Scientist: The target is a protein from Actinomycetes listed as sigma-70, region 4.

Target sequence: MKVRVTAERSPRGWWMLESENGAVDQVRRLEHADGAIREAVAHLAGIPDADIEIEVVPVLPEGFEQAKRQAADLRAQAELLQAQAAAANRKAASALAESGLTVRDIGRLMGISPQRASQLVSSHRTD

The design is a 65-residue minibinder with three helices.

Starting sequence: MSEEARELFYAALEMAVEAYRERRRPLVSETYKEIRERVLEELDAGRLTDEASTERFMAEILAEL

Predicted complex (target, then binder):
Amino acid sequence: MKVRVTAERSPRGWWMLESENGAVDQVRRLEHADGAIREAVAHLAGIPDADIEIEVVPVLPEGFEQAKRQAADLRAQAELLQAQAAAANRKAASALAESGLTVRDIGRLMGISPQRASQLVSSHRTD
Amino acid sequence: MSEEARELFYAALEMAVEAYRERRRPLVSETYKEIRERVLEELDAGRLTDEASTERFMAEILAEL
Repeated sequence: MKVRVTAERSPRGWWMLESENGAVDQVRRLEHADGAIREAVAHLAGIPDADIEIEVVPVLPEGFEQAKRQAADLRAQAELLQAQAAAANRKAASALAESGLTVRDIGRLMGISPQRASQLVSSHRTD
Repeated sequence: MSEEARELFYAALEMAVEAYRERRRPLVSETYKEIRERVLEELDAGRLTDEASTERFMAEILAEL
């Protein structure tokens, strides 16, 4: 039997628990919610503790989902921009190599190590 | 409701949950709702002004429930 338990954060640092079948409790940490309320939930349901499956559903602060989505979008955007910058660096390094510059000089001009310049040129030279 | 009244409200609810835990009795939603309503009434009447007055009130009503 699956029983949903809502968990609401109080200003006093508790998670206030209320099960859909009418049990109430509180815990300091969400991880303790199942163990704390299980006996009461099972008692009210009239079945053994082991036959109860508890789903804890936290009540989220207003705007949490929107902020979470924005953070994910910004992270994805940053990954795209980082990939574009890396491609531009490979292209710049290759152009300098085609002009006849050594990887040592390429590194100096681009503000990177000669080793890093060599990697950029190598990754781009293939047809 | 003010920040202080909200603090006392949740302090009262915390006391109720702890009292039932100490009694080894499940607190049921119907009783919890009654407790919430009575606490709100006392707060609205201005009779709960600090944690001590809240503790005294909670001791009274939990003896009934």

Where does it sit?

Colleague: Across the target's strands, including W14, V24, D25 and Q26, with the loop holding P11 and R12 on one side and the helix holding L44 on the other. Every structure and outcome here is computed, and none is measured.

Scientist: Briefly, what do binder mutations E18Q+L27I do to binding?

Colleague: They are predicted to impair it. In helix 1, E18 hydrogen-bonds to target Q26, which Q18 only grazes. Loop residue 27 keeps its packing and backbone hydrogen bond with target V24, and binder P26 gains contact with target A40. Either mutation could be responsible, and the starting design remains the parent.

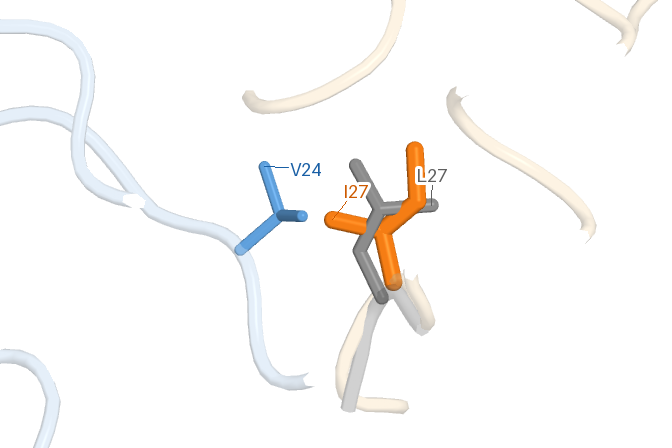
L27I beside target V24, with the old side chain gray, the new one orange and target residues blue. Only one of the repeated predictions is pictured each time, with dashes for its possible hydrogen bonds; the text counts only contacts that most of the models share.

Scientist: Summarise the consequence of E7Q+L65M.

Colleague: Enhanced predicted binding, so this candidate becomes the parent. In helix 1, E7 gives up a salt bridge with target R12, and neutral Q7 just brushes target P11 and R12. Binder E14 picks up packing against target Q26, while the last residue has no lasting target contact as leucine or methionine. The contacts don't clearly explain the gain, but that salt bridge appears dispensable.

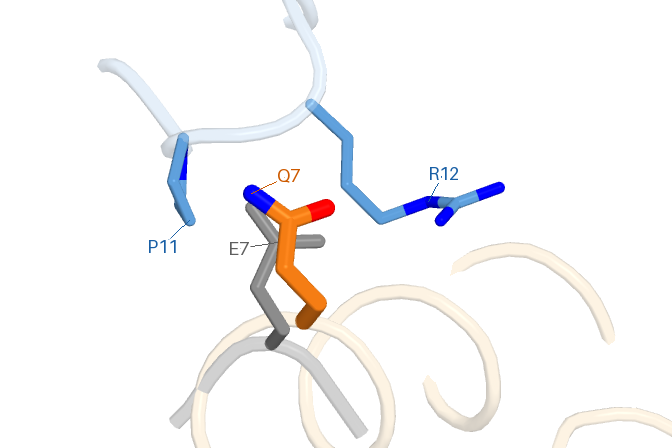
E7Q beside target P11 and R12.

Scientist: What happens to binding with L40R?

Colleague: It is expected to stay put. This helix 2 position makes no consistent target contact with either side chain, which may be why a charge is tolerated. A backbone hydrogen bond between binder E14 and target Q26 drops out, with little apparent cost. The parent stays.

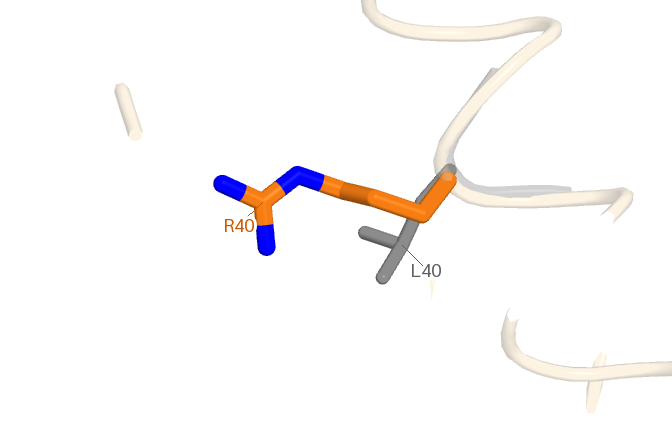
L40R, with no target residue close enough to draw.

Scientist: And R6K+L27H?

Colleague: The pair is predicted to impair binding severely and is dropped. In helix 1, R6 packs against target P11, which K6 hardly reaches. H27 rests against target L44, losing leucine's packing and backbone hydrogen bond with target V24. The pose shifts: binder Y10 leaves target R12 for E8 and M16, and binder E14 loses its hydrogen bonds to target W14 and Q26. Polar histidine may suit the V24 surface poorly, though its effect isn't isolated.

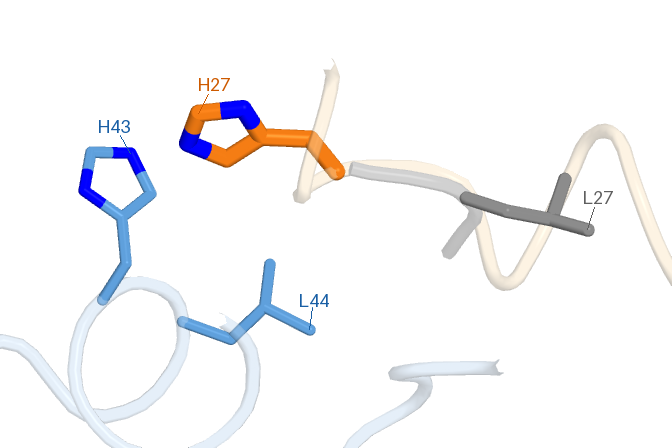
L27H near target H43 and L44, with the old binder laid onto the new pose.

Scientist: How would you sum up V28T+S29N?

Colleague: Reduced predicted binding, so the parent stands. Loop residue V28 packs against target L44, whereas the more polar T28 only skims target G22, V24 and L44. In helix 2, N29 keeps serine's hydrogen bonds to target E18 and the G22 backbone, and adds packing against that glutamate. Weaker hydrophobic contact or crowding by asparagine could each account for the decline.

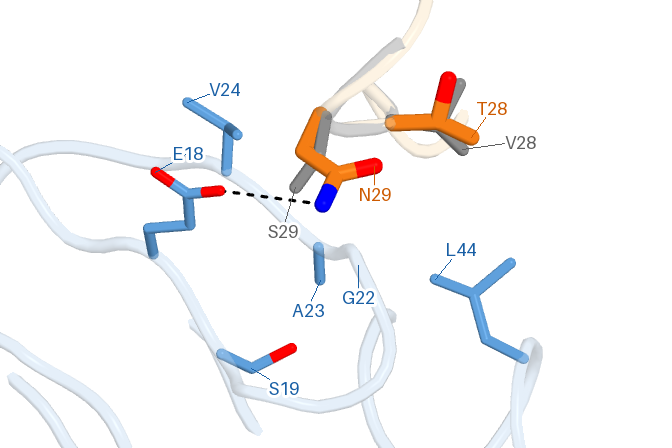
V28T+S29N beside target E18, S19, G22, A23, V24 and L44.

Scientist: What happens with E14F+L27V?

Colleague: Predicted binding falls sharply, and neither mutation is kept. From helix 1, E14 forms a salt bridge with target R12 and a hydrogen bond to target W14. Phenylalanine still packs against target W14 and Q26 but can make neither bond. V27 retains leucine's contacts with target V24. The lost polar bonds are a plausible cause, although the smaller valine may contribute.

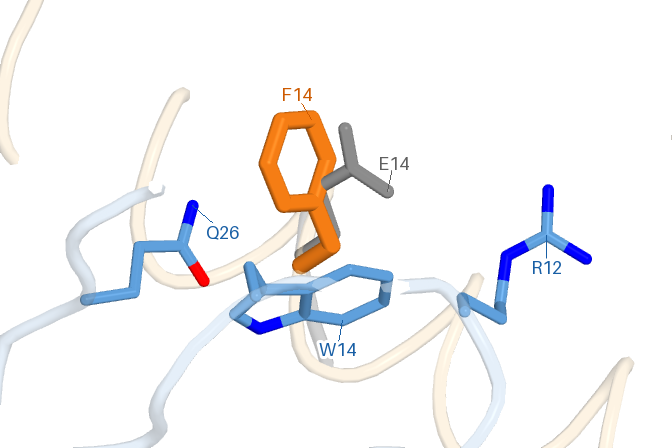
E14F beside target R12, W14 and Q26.

Scientist: Briefly, E14K and binding?

Colleague: It is predicted to impair it greatly. No reliable pose emerges, so there are no new contacts to describe. Lysine puts a positive charge where glutamate paired with target R12, and it cannot accept a hydrogen bond from target W14. I infer that this spot favors an acidic side chain. The parent keeps E14.

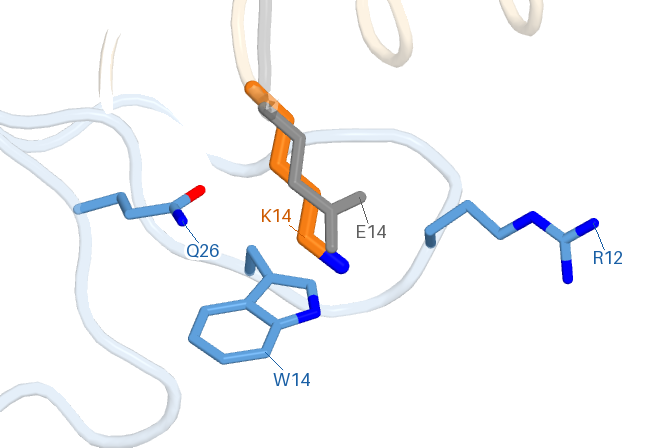
E14K with target R12, W14 and Q26.

Scientist: Summarise the effect of A11L+E18Q.

Colleague: Enhanced predicted binding, making this the new parent. Both sit in helix 1. Like alanine, L11 packs against target R12, and its larger side chain may cover more of arginine's hydrocarbon stem. E18 has no stable target contact in the outgoing parent, and Q18 only grazes target Q26. Binder S29 gains a hydrogen bond to the target G22 backbone, while binder E51 loses its salt bridge with target R12 and binder R21 its bond to the target Q26 backbone. The credit belongs to the pair.

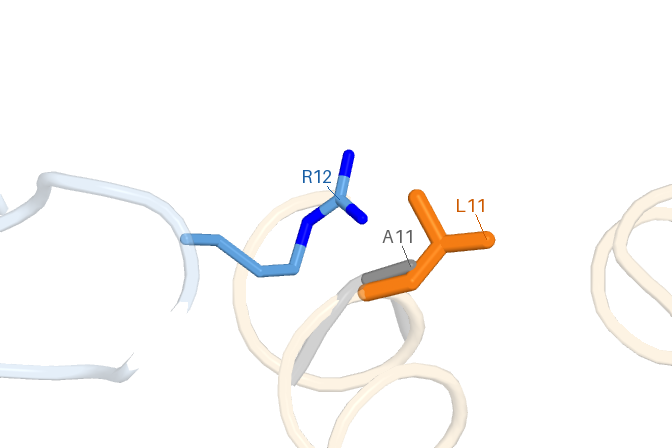
A11L beside target R12.

Scientist: What happens with L27I alone?

Colleague: Binding is expected to go down, so leucine stays. Both residues pack against target V24 and share a backbone hydrogen bond with it, so the contacts don't explain the loss. Isoleucine branches closer to the backbone and may fit this loop less comfortably. That suggests L27I also contributes to the decline with E18Q+L27I.

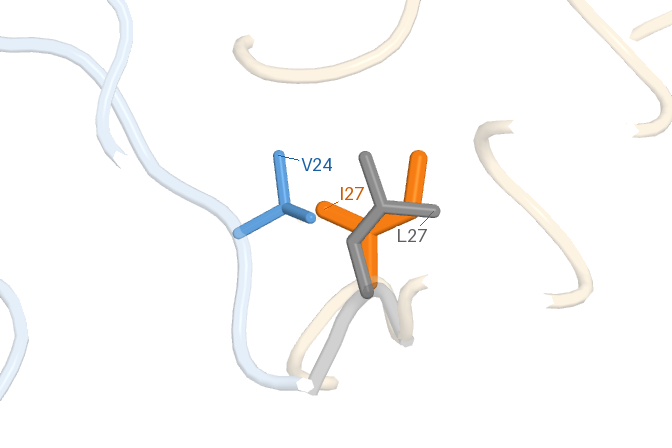
L27I beside target V24.

Scientist: And E14F+Y32L?

Colleague: They are predicted to impair binding badly, and the parent is unchanged. F14 again packs against target W14 and Q26 while giving up glutamate's salt bridge with target R12 and hydrogen bond to W14. In helix 2, L32 packs against target V24 as tyrosine does. Y32L may contribute, but every candidate that replaces E14 fares much worse, which points to the missing carboxylate.

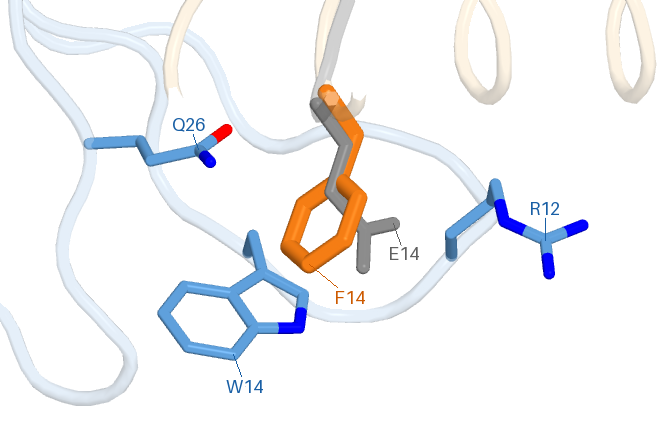
E14F beside target R12, W14 and Q26.

Scientist: Sum up Y10L+R21N.

Colleague: Greatly reduced predicted binding, so both helix 1 mutations are dropped. Y10 lies across target S10, P11 and R12, whereas L10 contacts target E8 and P11. Short, neutral N21 hydrogen-bonds to target D25 in place of arginine's salt bridge. The pose shifts, and binder E14 loses its salt bridge with target R12, even as binder R6 gains one with target E8. The broad ring and the long positive side chain may both help position the helix.

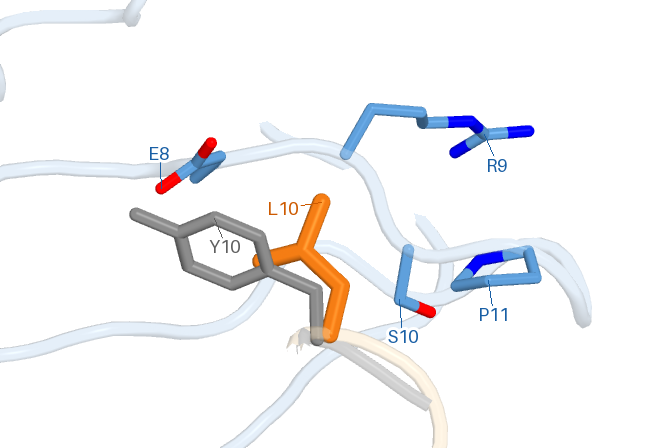
Y10L near target E8, R9, S10 and P11, with the old binder laid onto the new pose.

Scientist: What happens with V28T alone?

Colleague: Predicted binding stays about level, and the parent keeps valine. Threonine trades the loop's packing against target L44 for faint contact with target G22 and V24, and binder S29 loses a hydrogen bond to the G22 backbone. These contacts seem to add little. That makes S29N the likelier cause of the V28T+S29N decline, although the parent differs.

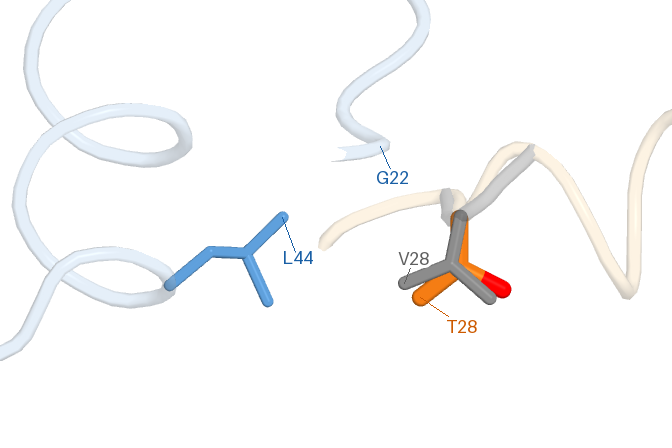
V28T beside target G22 and L44.

Scientist: Briefly, P26I and binding?

Colleague: It is predicted to improve it, and this candidate becomes the parent. Proline in the binder's loop scarcely reaches target A40, while isoleucine packs against both A40 and H43 on the target's helix. The likely benefit is more buried hydrophobic surface, though removing proline also frees the loop's backbone.

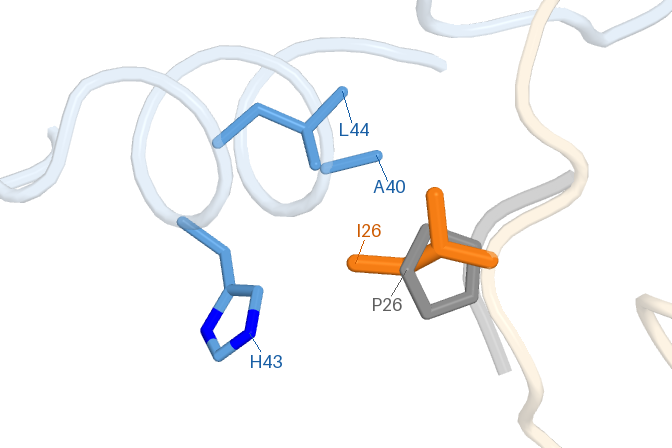
P26I beside target A40, H43 and L44.

Scientist: Summarise the consequence of E41A.

Colleague: Essentially unaltered predicted binding, so it isn't carried forward. Neither glutamate nor alanine at this helix 2 position has a lasting target contact. Binder V28 loses its packing against target L44, again at little apparent cost.

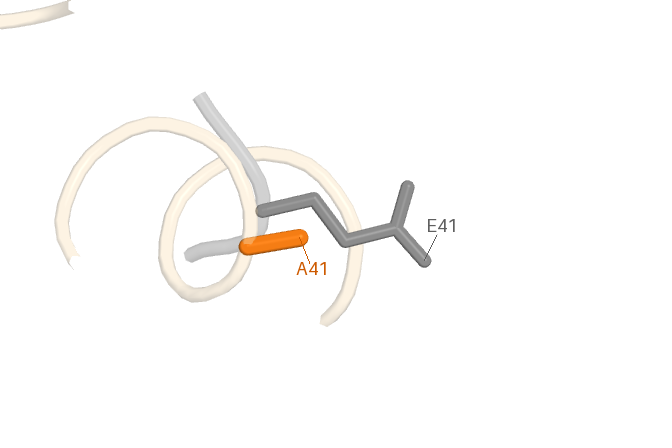
E41A, with no target residue near enough to draw.

Scientist: What happens with V28T+T54V?

Colleague: Binding is expected to hold about level, and the parent stays. T28 again leaves target L44 and brushes target G22 and V24. Position 54, in helix 3, makes no consistent target contact, so replacing its hydroxyl with a methyl probably matters little to the interface.

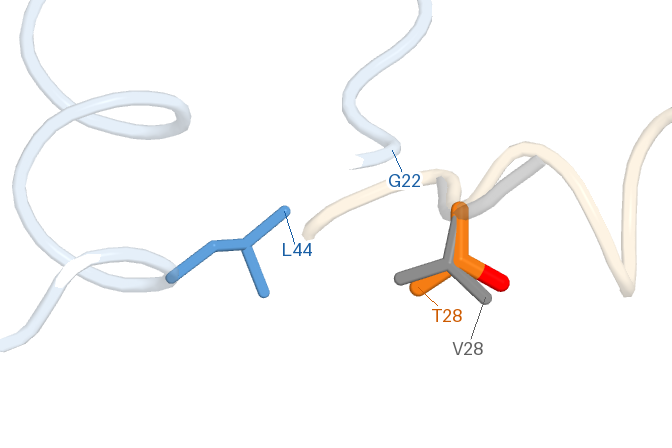
V28T beside target G22 and L44.

Scientist: And I61L?

Colleague: No appreciable effect is predicted, and isoleucine is retained. This swaps similar hydrophobic residues in helix 3, and neither holds a contact with the target.

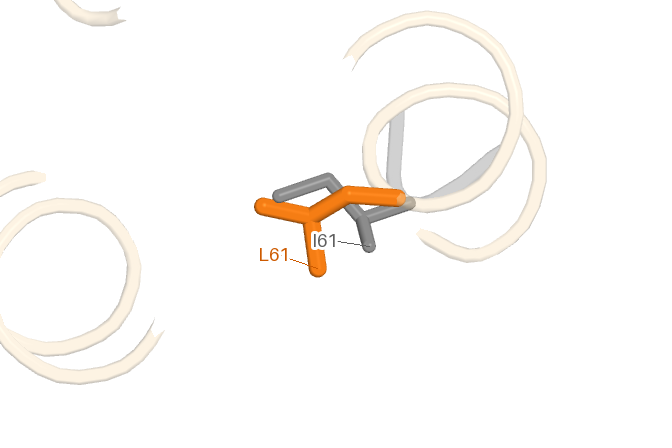
I61L, with no target residue close enough to draw.

Scientist: Sum up V28T alone on the parent carrying I26.

Colleague: Predicted binding is about the same, and the parent stands. Valine's packing against target L44 once more gives way to light contact with target G22 and V24. The position seems to accept either of these similarly shaped side chains.

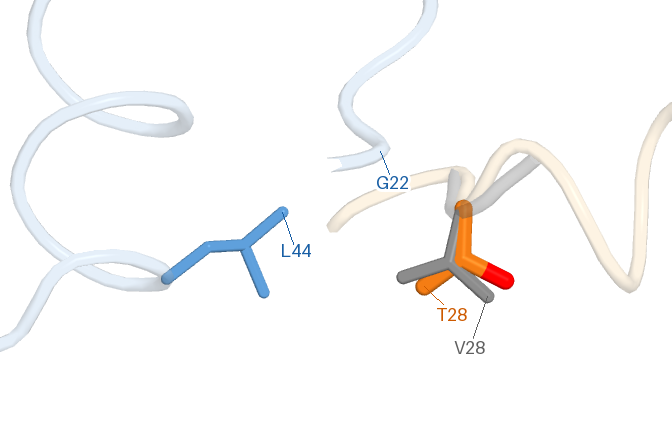
V28T beside target G22 and L44.

Scientist: Which design comes out best overall?

Colleague: The one carrying E7Q+A11L+E18Q+P26I+L65M. Its predicted binding is far better than the starting design's, and its interface is modelled with confidence.

Final sequence: MSEEARQLFYLALEMAVQAYRERRRILVSETYKEIRERVLEELDAGRLTDEASTERFMAEILAEM

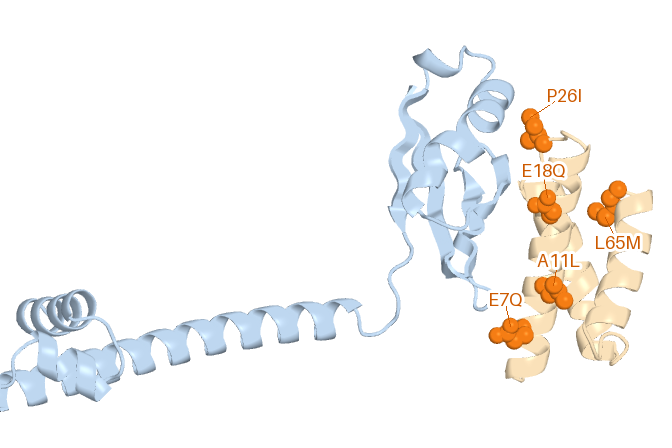
The whole final complex, with the target pale blue, the binder pale orange and side chains that differ from the start as orange spheres.

Scientist: So what does this target want from a binder?

Colleague: The predictions favor glutamate at binder position 14, pairing with target R12 and hydrogen-bonding to target W14. In the loop, they favor hydrophobic isoleucine at 26 against target A40 and H43, and leucine at 27 against target V24.

With less certainty, since these change only in pairs, they favor aromatic Y10 across the target's P11 loop, L11 against target R12, positive R21 opposite target D25, and small, polar S29 by target E18 and G22. Binder R6, V17 and Y32 add packing, though their individual worth is unknown. Positions 7 and 18 can be neutral, 28 takes valine or threonine, and the mutations at 40, 41, 54 and 61 offer no predicted gain.

They argue against lysine or phenylalanine at binder position 14, and against replacing L27, even with isoleucine. Mutations that pull helix 1 out of its pose against target R12 and W14 also look best avoided.